# Editing a minibinder against a cyclic nucleotide-binding domain-containing protein

The target is a cyclic nucleotide-binding domain-containing protein from unclassified Zetaproteobacteria.

Target sequence, possibly a single domain of the protein: MNKTEGPKTAHSNLTAFVASVAANPLFMRFRSLGIGSELSVSDAMVLFSCFEEERFRKGEEIYNAGANSARNVYMILEGSVSVRDESGNFYSTLRAGDVFGLFSFLDERPHSVTVTAQEELTVLSLSRAYFDVITLEDPLLGNRLLHFMFRLLSHMSLKLESEYAALRDYARSFHL

Starting binder sequence: SERDREERREAAVKLFRKGIEQAKSLGDPAMIRYILDRVRSYYERGLIDEEEFEELTALANSDD

The two are predicted to dock like this:
């Protein structure tokens, strides 16, 4: 046995680890959706490992408008949620590939909407507390996560811009 | 708040546990020692409690 048995063992474990992650249905789902489809396999594995898998039952509230609850960002892998504003009015439906909770995660502000599972829901979640500890203790990983959050925000902004353009075109049709 | 403090405590323990497990899997004793120094610093600063400190230390020293 060489004194470097650890590296050889580590390489074997790493190979098995990579194969196990690559076979995980939720990892494959993550890679097929939204921003996850734009990541290299290596980046996707690292980022996926930072998130927790959570499930919610139909009708379960993830969070409420005005609540100062745990500040998590959520990425939908399966299912859908309804979004209601502070007045209780239906705002939108979010589904696989969509993200919610990002603003309270980034800005540490109370939730502006109520988010409720419309069906059995599977998400990836990251708490702000865990992100902050990662950034302190592993700054390189923290930087990769921050860059990923920035890309999530950019993706949401482009979607909003597209929706605004469509609304504007619709409104113009009434003037004709 | 007490809830925010609990969340940060849980997050730190989670990070250190995962770090120790990875370092053991890779056979990297220098990384284990580095993480244990950080764990001790958190304990001395009151950021994690004695039970958590002892758990993480035992995890790092086990031959599993």
């Amino acid at each position: 046995m060489n004194k470097t048995e650890g590296p050889k063992t580590a390489h074997s474990n790493l190979t098995a680890f990579v194969a196990s992650v690559a076979a995980n249905p939720l990892f494959m789902r993550f890679r097929s959706l939204g921003i996850g489809s734009e990541l290299s396999v290596s980046d996707a594995m690292v980022l996926f490992s930072c998130f927790e898998e959570e499930r919610f039952r139909k009708g379960e509230e993830i969070y409420n408008a005005g609540a100062n609850s745990a500040r998590n960002v959520y990425m939908i892998l399966e299912g859908s949620v309804s979004v209601r504003d502070e007045s209780g009015n239906f705002y939108s439906t979010l589904r696989a590939g969509d993200v919610f909770g990002l603003f309270s995660f980034l800005d540490e502000r109370p939730h502006s909407v109520t988010v409720t599972a419309q069906e059995e829901l599977t998400v990836l979640s990251l708490s702000r507390a865990y992100f902050d500890v990662i950034t302190l203790e592993d700054p390189l990983l923290g930087n990769r996560l921050l860059h990923f959050m920035f890309r999530l925000l950019s993706h949401m902004s482009l979607k909003l811009e597209s929706e605004y353009a469509a609304l504007r075109d619709y409104a113009r049709s009434f003037h004709l | 708040s007490e809830r925010d403090r609990e969340e940060r405590r849980e997050a730190a323990v989670k990070l250190f546990r995962k770090g120790i497990e990875q370092a053991k899997s890779l056979g990297d004793p220098a990384m284990i020692r580095y993480i244990l120094d950080r764990v001790r610093s958190y304990y001395e600063r009151g950021l994690i409690d004695e039970e958590e400190f002892e758990e993480l230390t035992a995890l790092a020293n086990s031959d599993d």

All structures and outcomes here are computed predictions, with no binding measurements behind them.

## 1. Candidate E7L/A11L/K14N/Y42N

With E7L/A11L/K14N/Y42N, the modelled interaction gets much weaker than that of the starting design. Beforehand, binder Glu7 rests on target Ala70, and binder Ala11 on target Ala129 and Tyr130. Binder Lys14 forms a salt bridge with target Glu52, while binder Tyr42 hydrogen-bonds to target Glu137. The edited binder cannot be placed reliably. Lost polar pairings and crowding at position 11 are plausible causes, but no edit can be singled out.

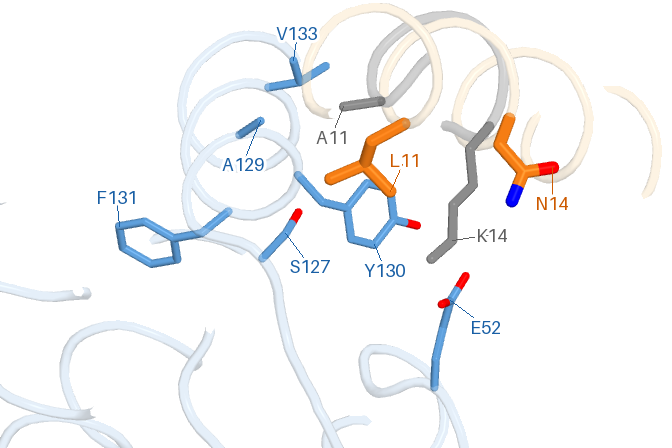
A11L and K14N laid onto the starting pose near target Glu52, Ala129 and Tyr130, with old side chains gray, new ones orange and target residues blue. The close-ups each come from a single predicted structure, whose polar contacts are dashed; some don't hold up in repeat predictions, and the text doesn't count them.

## 2. Candidate L15F/F16L/R38E/Y42F

L15F/F16L/R38E/Y42F scores far below the starting design, which remains the running best. Binder Phe15 keeps the leucine's partners, but target Glu137 loses its salt bridge to binder Arg38, its hydrogen bond to Tyr42 and a faint contact with Phe16. It now faces a like charge in binder Glu38, which probably repels it. The pose moves, and new salt bridges, including one from binder Arg45 to target Glu137, do not make up the loss.

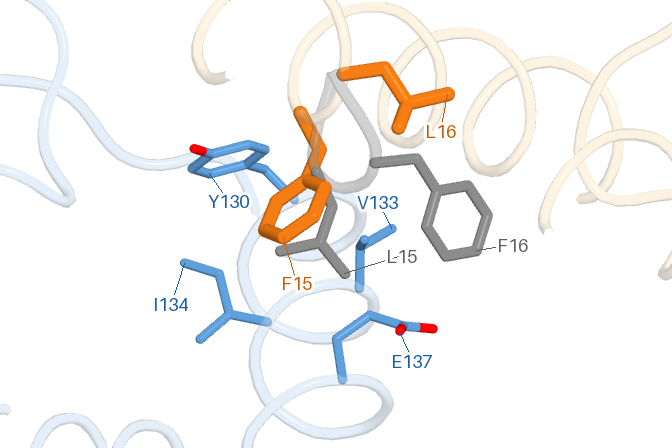
L15F and F16L beside target Tyr130, Val133, Ile134 and Glu137.

## 3. Candidate R8Y

R8Y is predicted to be tolerated, scoring about level with the running best. Arg8, on the binder's first helix, only grazes target Ala129 and Val133. Tyrosine lies against target Ala129 and Asp132 and hydrogen-bonds to the latter. Meanwhile, binder Ala11 gains contact with target Val133, and binder Lys14 loses its packing against target Glu52. These changes may cancel out, and the edit is not kept.

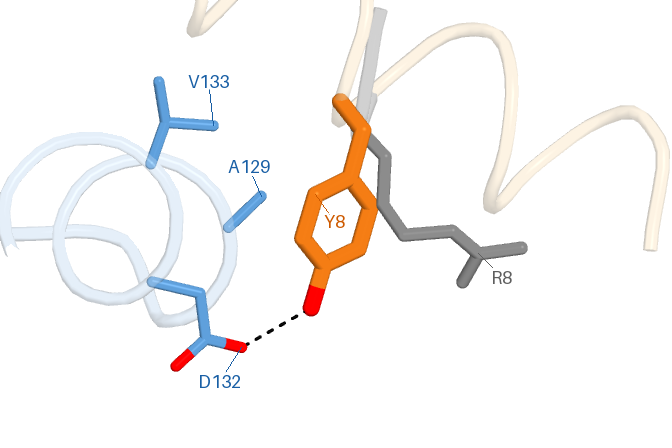
R8Y with target Ala129, Asp132 and Val133.

## 4. Candidate K18L

K18L is predicted to be severely damaging and is dropped. Binder Lys18 makes only glancing contact with target Ser49 and Tyr130, yet with leucine in its place no dependable binding arrangement emerges. The edit trades a flexible, charged side chain for a branched hydrocarbon, but such light contacts do not explain so large a loss.

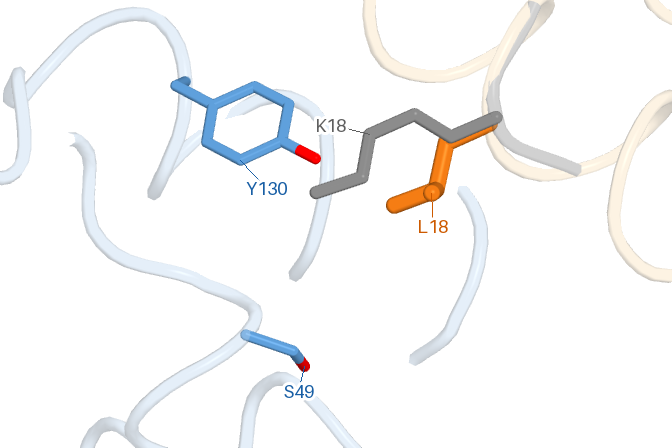
K18L laid onto the starting pose, near target Ser49 and Tyr130.

## 5. Candidate K14V

After K14V, the modelled interaction becomes far weaker, so the running best stands. Binder Lys14 does two jobs: its long chain lies against target Tyr130 and Glu52, and its positive tip pairs with that glutamate. Valine is short, uncharged and less suited to a helix, and the candidate has no trustworthy pose. Since asparagine here also accompanies a large loss, reach and charge both seem useful.

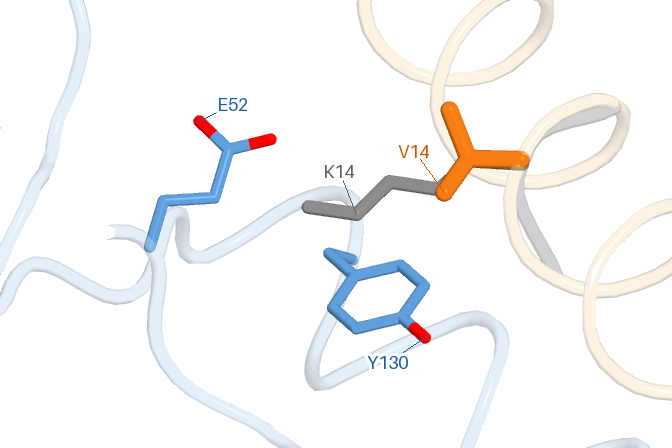
K14V superimposed on the starting pose, with target Glu52 and Tyr130.

## 6. Candidate D4L/E7H/A11S/K18T

The combination D4L/E7H/A11S/K18T scores far below the running best and is set aside. Binder Asp4 has no stable partner to lose, whereas Glu7, Ala11 and, lightly, Lys18 all touch the target. After the edits, the binder's placement is uncertain. Serine may be too polar beside target Ala129 and Tyr130, and replacing binder Lys18 is again suspect, though the effects cannot be separated.

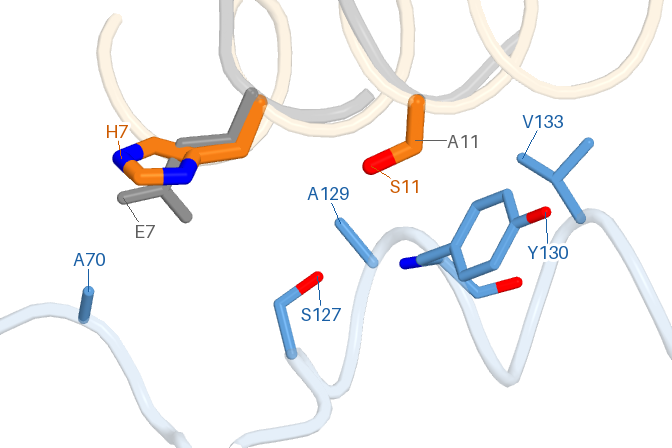
A11S and E7H laid onto the starting pose, near target Ala70, Ala129 and Tyr130.

## 7. Candidate F16Y

F16Y makes the modelled interaction much weaker and is not carried forward. Binder Phe16 just brushes target Glu137, whereas tyrosine presses against it and adds a hydrogen bond. Binder Ala12 and Tyr42 also gain contacts, with target Val133 and Leu136 respectively. These gains leave the outcome unexplained, a reminder that extra contacts need not improve predicted binding.

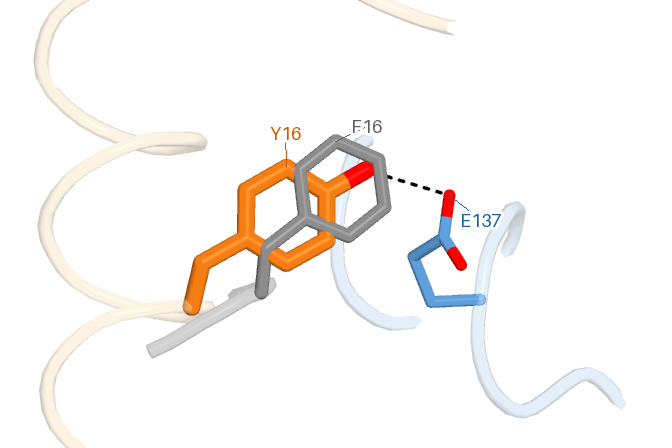
F16Y next to target Glu137.

## 8. Candidate Q22N/L26A/M31Q/D49T

Q22N/L26A/M31Q/D49T scores above the starting design and becomes the running best. None of the original residues at these binder positions holds a steady contact with the target. Afterwards the binder sits differently and its Ala26 meets target Asn13, while its Asn22, Gln31 and Thr49 have no lasting partners. The benefit may come from the altered pose or from having less hydrophobic surface outside the interface, but no single edit can take the credit.

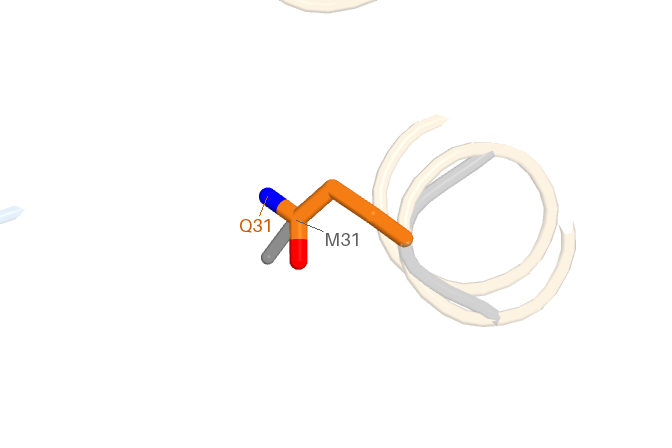
M31Q, with the old binder laid onto the new pose and no target residue near enough to draw.

## 9. Candidate L15M

L15M is predicted to be damaging relative to the new running best, so leucine stays. Binder Leu15 now sits against target Tyr130, Val133 and Glu137, and methionine also reaches target Ile134. The pose changes, bringing binder Asn22 to target Phe17 but ending the packing of binder Phe16 against target Glu137. A more flexible chain may seat this part of the helix less well.

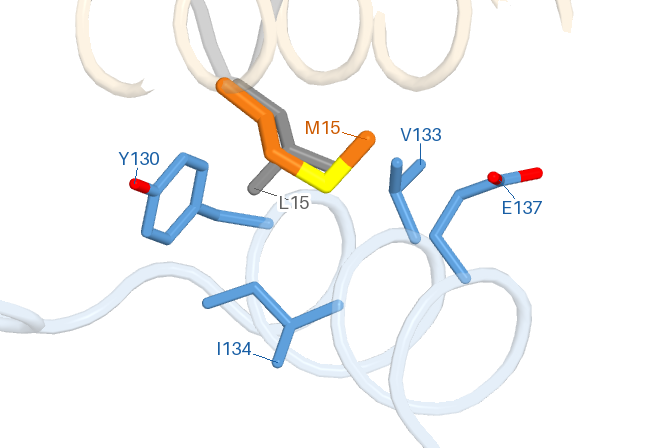
L15M among target Tyr130, Val133, Ile134 and Glu137.

## 10. Candidate R8Q

R8Q leaves the modelled interaction essentially unchanged and is not adopted. Binder Arg8 skims target Ala129, and glutamine touches target Ala129 and Val133 just as lightly. A new salt bridge between binder Lys18 and target Glu52 brings no clear benefit. Position 8 appears to lie at the rim of the interface, where its positive charge is dispensable.

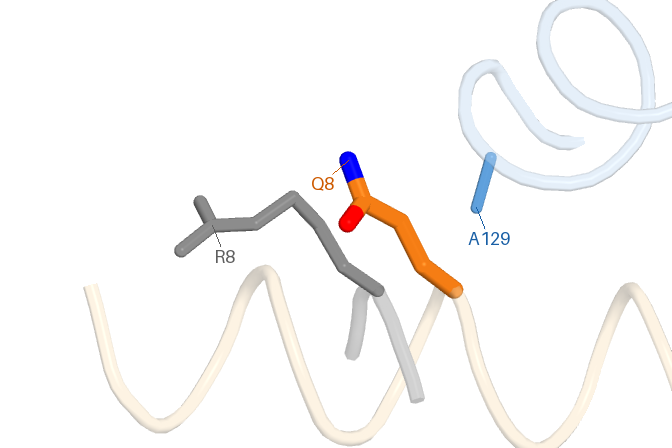
R8Q beside target Ala129.

## 11. Candidate R38K

With R38K, the candidate scores below the running best, and arginine is retained. On the binder's second helix, lysine preserves the salt bridge to target Glu137 and adds a hydrogen bond to its backbone. However, binder Phe16 no longer rests against that glutamate. Charge alone seems insufficient: arginine's longer reach and broad guanidinium group may support the surrounding geometry better.

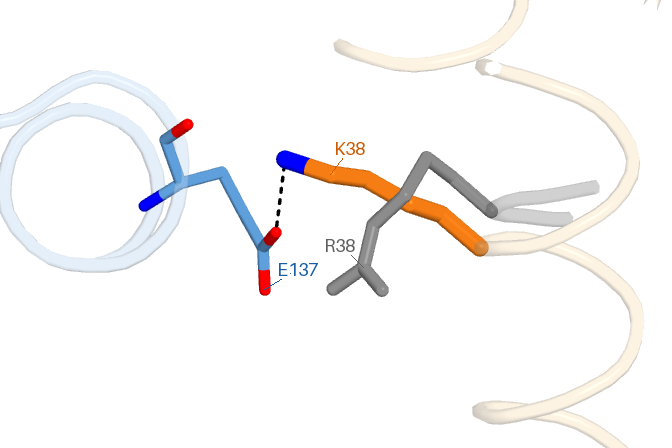
R38K with target Glu137.

## 12. Candidate L15Y

L15Y is predicted to be advantageous and joins the running best. Binder Tyr15 keeps the leucine's contacts with target Tyr130, Val133 and Glu137 and extends to Ile134. Methionine reaches that residue too but scores below leucine, so the gain more likely reflects how a rigid, flat ring covers this largely hydrophobic patch. Phenylalanine appears only alongside other edits in candidate 2, leaving the hydroxyl's role open.

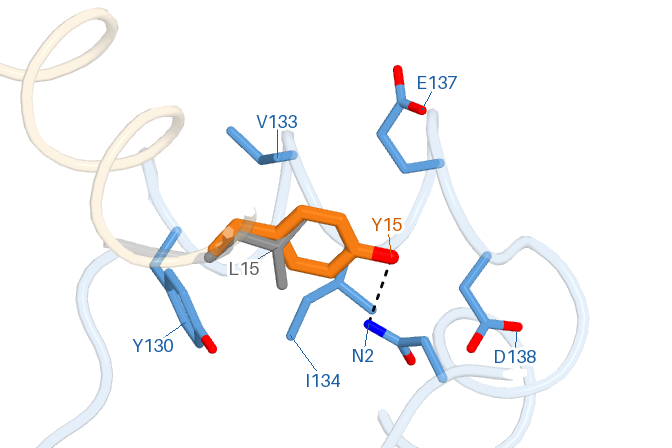
L15Y with target Tyr130, Val133, Ile134, Glu137 and Asp138.

## 13. Candidate Y42P

Y42P greatly weakens the modelled interaction and is discarded. Binder Tyr42 leans on target Glu137 and hydrogen-bonds to it, whereas proline holds no stable contact, and the binder changes position. Proline also lacks the backbone amide hydrogen that helices rely on, so it may distort the second helix as well as removing the hydroxyl.

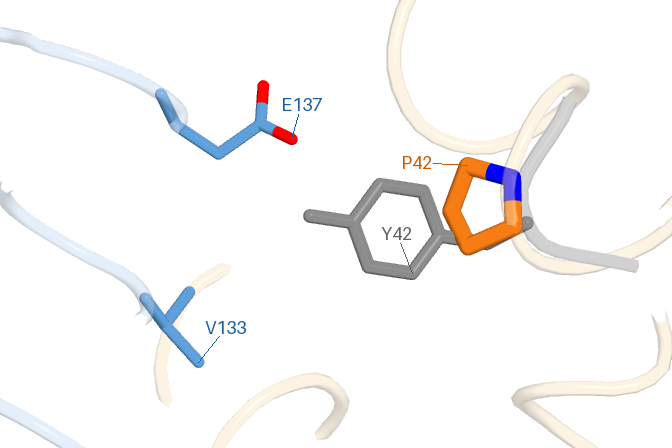
Y42P near target Val133 and Glu137.

## 14. Candidate R8Y

Made on the current running best, R8Y is again predicted to be tolerated without a gain, and is left out. Where binder Arg8 grazes target Ala129, tyrosine settles against target Asp132 and Val133 in a shifted pose. Similar outcomes in two backgrounds suggest that extra packing at this edge is worth little.

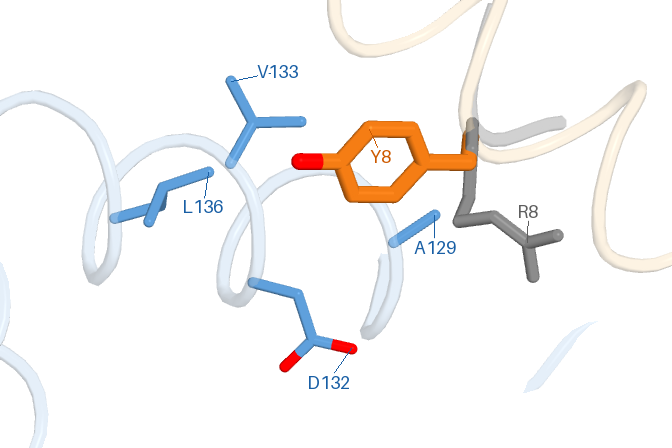
R8Y with target Ala129, Asp132, Val133 and Leu136.

## 15. Candidate E7P/A12M/F16I/R38Q

E7P/A12M/F16I/R38Q scores far below the running best, and none of these edits is kept. As the pose moves, binder Met12 makes fuller contact with target Val133 than alanine does, and binder Pro7 only skims target Ala129. Binder Ile16 and Gln38 both lose hold of target Glu137. Giving up that packing and salt bridge is a likely cost, though proline in the first helix may contribute.

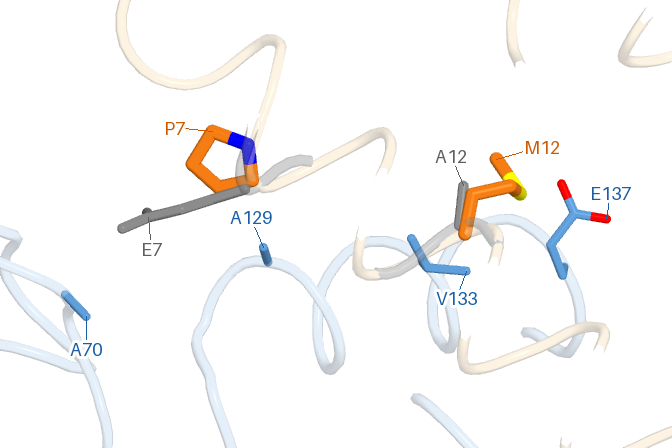
A12M and E7P with target Ala70, Ala129, Val133 and Glu137.

## 16. Candidate Y15K

Y15K is predicted to be highly damaging, so tyrosine remains. Binder Tyr15 spans target Tyr130, Val133, Ile134 and Glu137, while the lysine candidate finds no reliable pose. Lysine could in principle pair with the glutamate, but it removes the ring and probably puts a charge against mostly nonpolar surface.

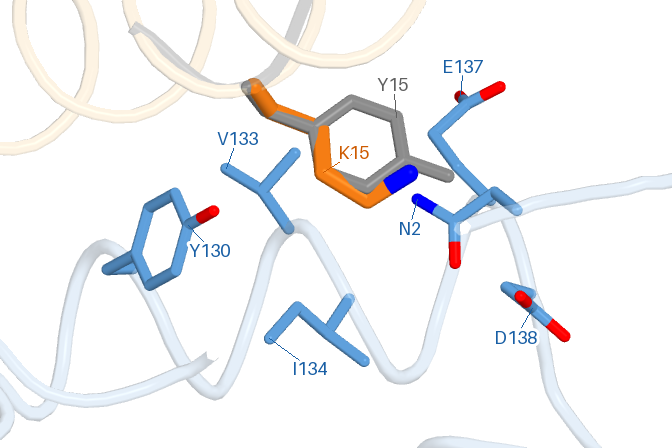
Y15K laid onto the earlier pose, near target Tyr130, Val133, Ile134 and Glu137.

## The final design and what the target favors

The overall best is candidate 12, which carries L15Y/Q22N/L26A/M31Q/D49T. It scores above the starting design, and its interface is predicted with confidence.

Final binder sequence: SERDREERREAAVKYFRKGIENAKSAGDPAQIRYILDRVRSYYERGLITEEEFEELTALANSDD

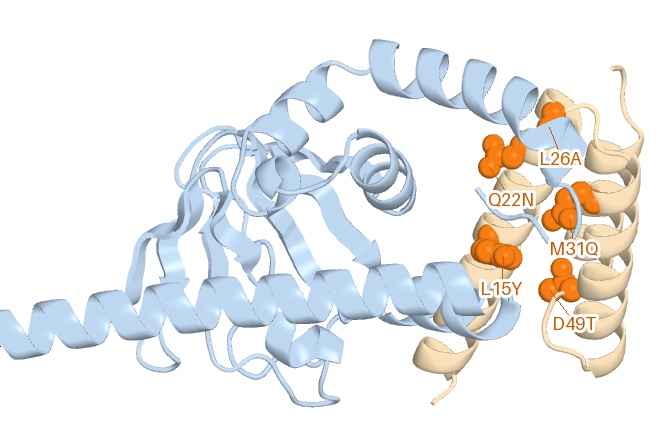
The final complex, with the target pale blue, the binder pale orange and side chains that differ from the start as orange spheres.

The predictions favor a binder that covers the target helix running from Ala129 to Glu137. On the binder's first helix, tyrosine is the best residue tried at position 15, over target Tyr130, Val133 and Ile134. Binder Lys14 supplies a long, positive side chain for target Glu52, and binder Lys18 is worth keeping despite its light contact. A small alanine at position 11 appears to suit target Ala129 and Tyr130, although it is never edited alone.

Target Glu137 is the main polar anchor. The predictions favor surrounding it with binder Arg38 for a salt bridge, Tyr42 for a hydrogen bond and Phe16 for packing. Further out, binder Ala26 and Tyr34 touch target Asn13 and Thr4 respectively, and binder position 8 accepts arginine, glutamine or tyrosine.

On the binder, the predictions disfavor valine at 14, methionine or lysine at 15, tyrosine at 16, leucine at 18, proline at 42 and even the conservative lysine at 38. Combinations that strip target Glu137 of its partners, or set a negative charge beside it, are also best avoided.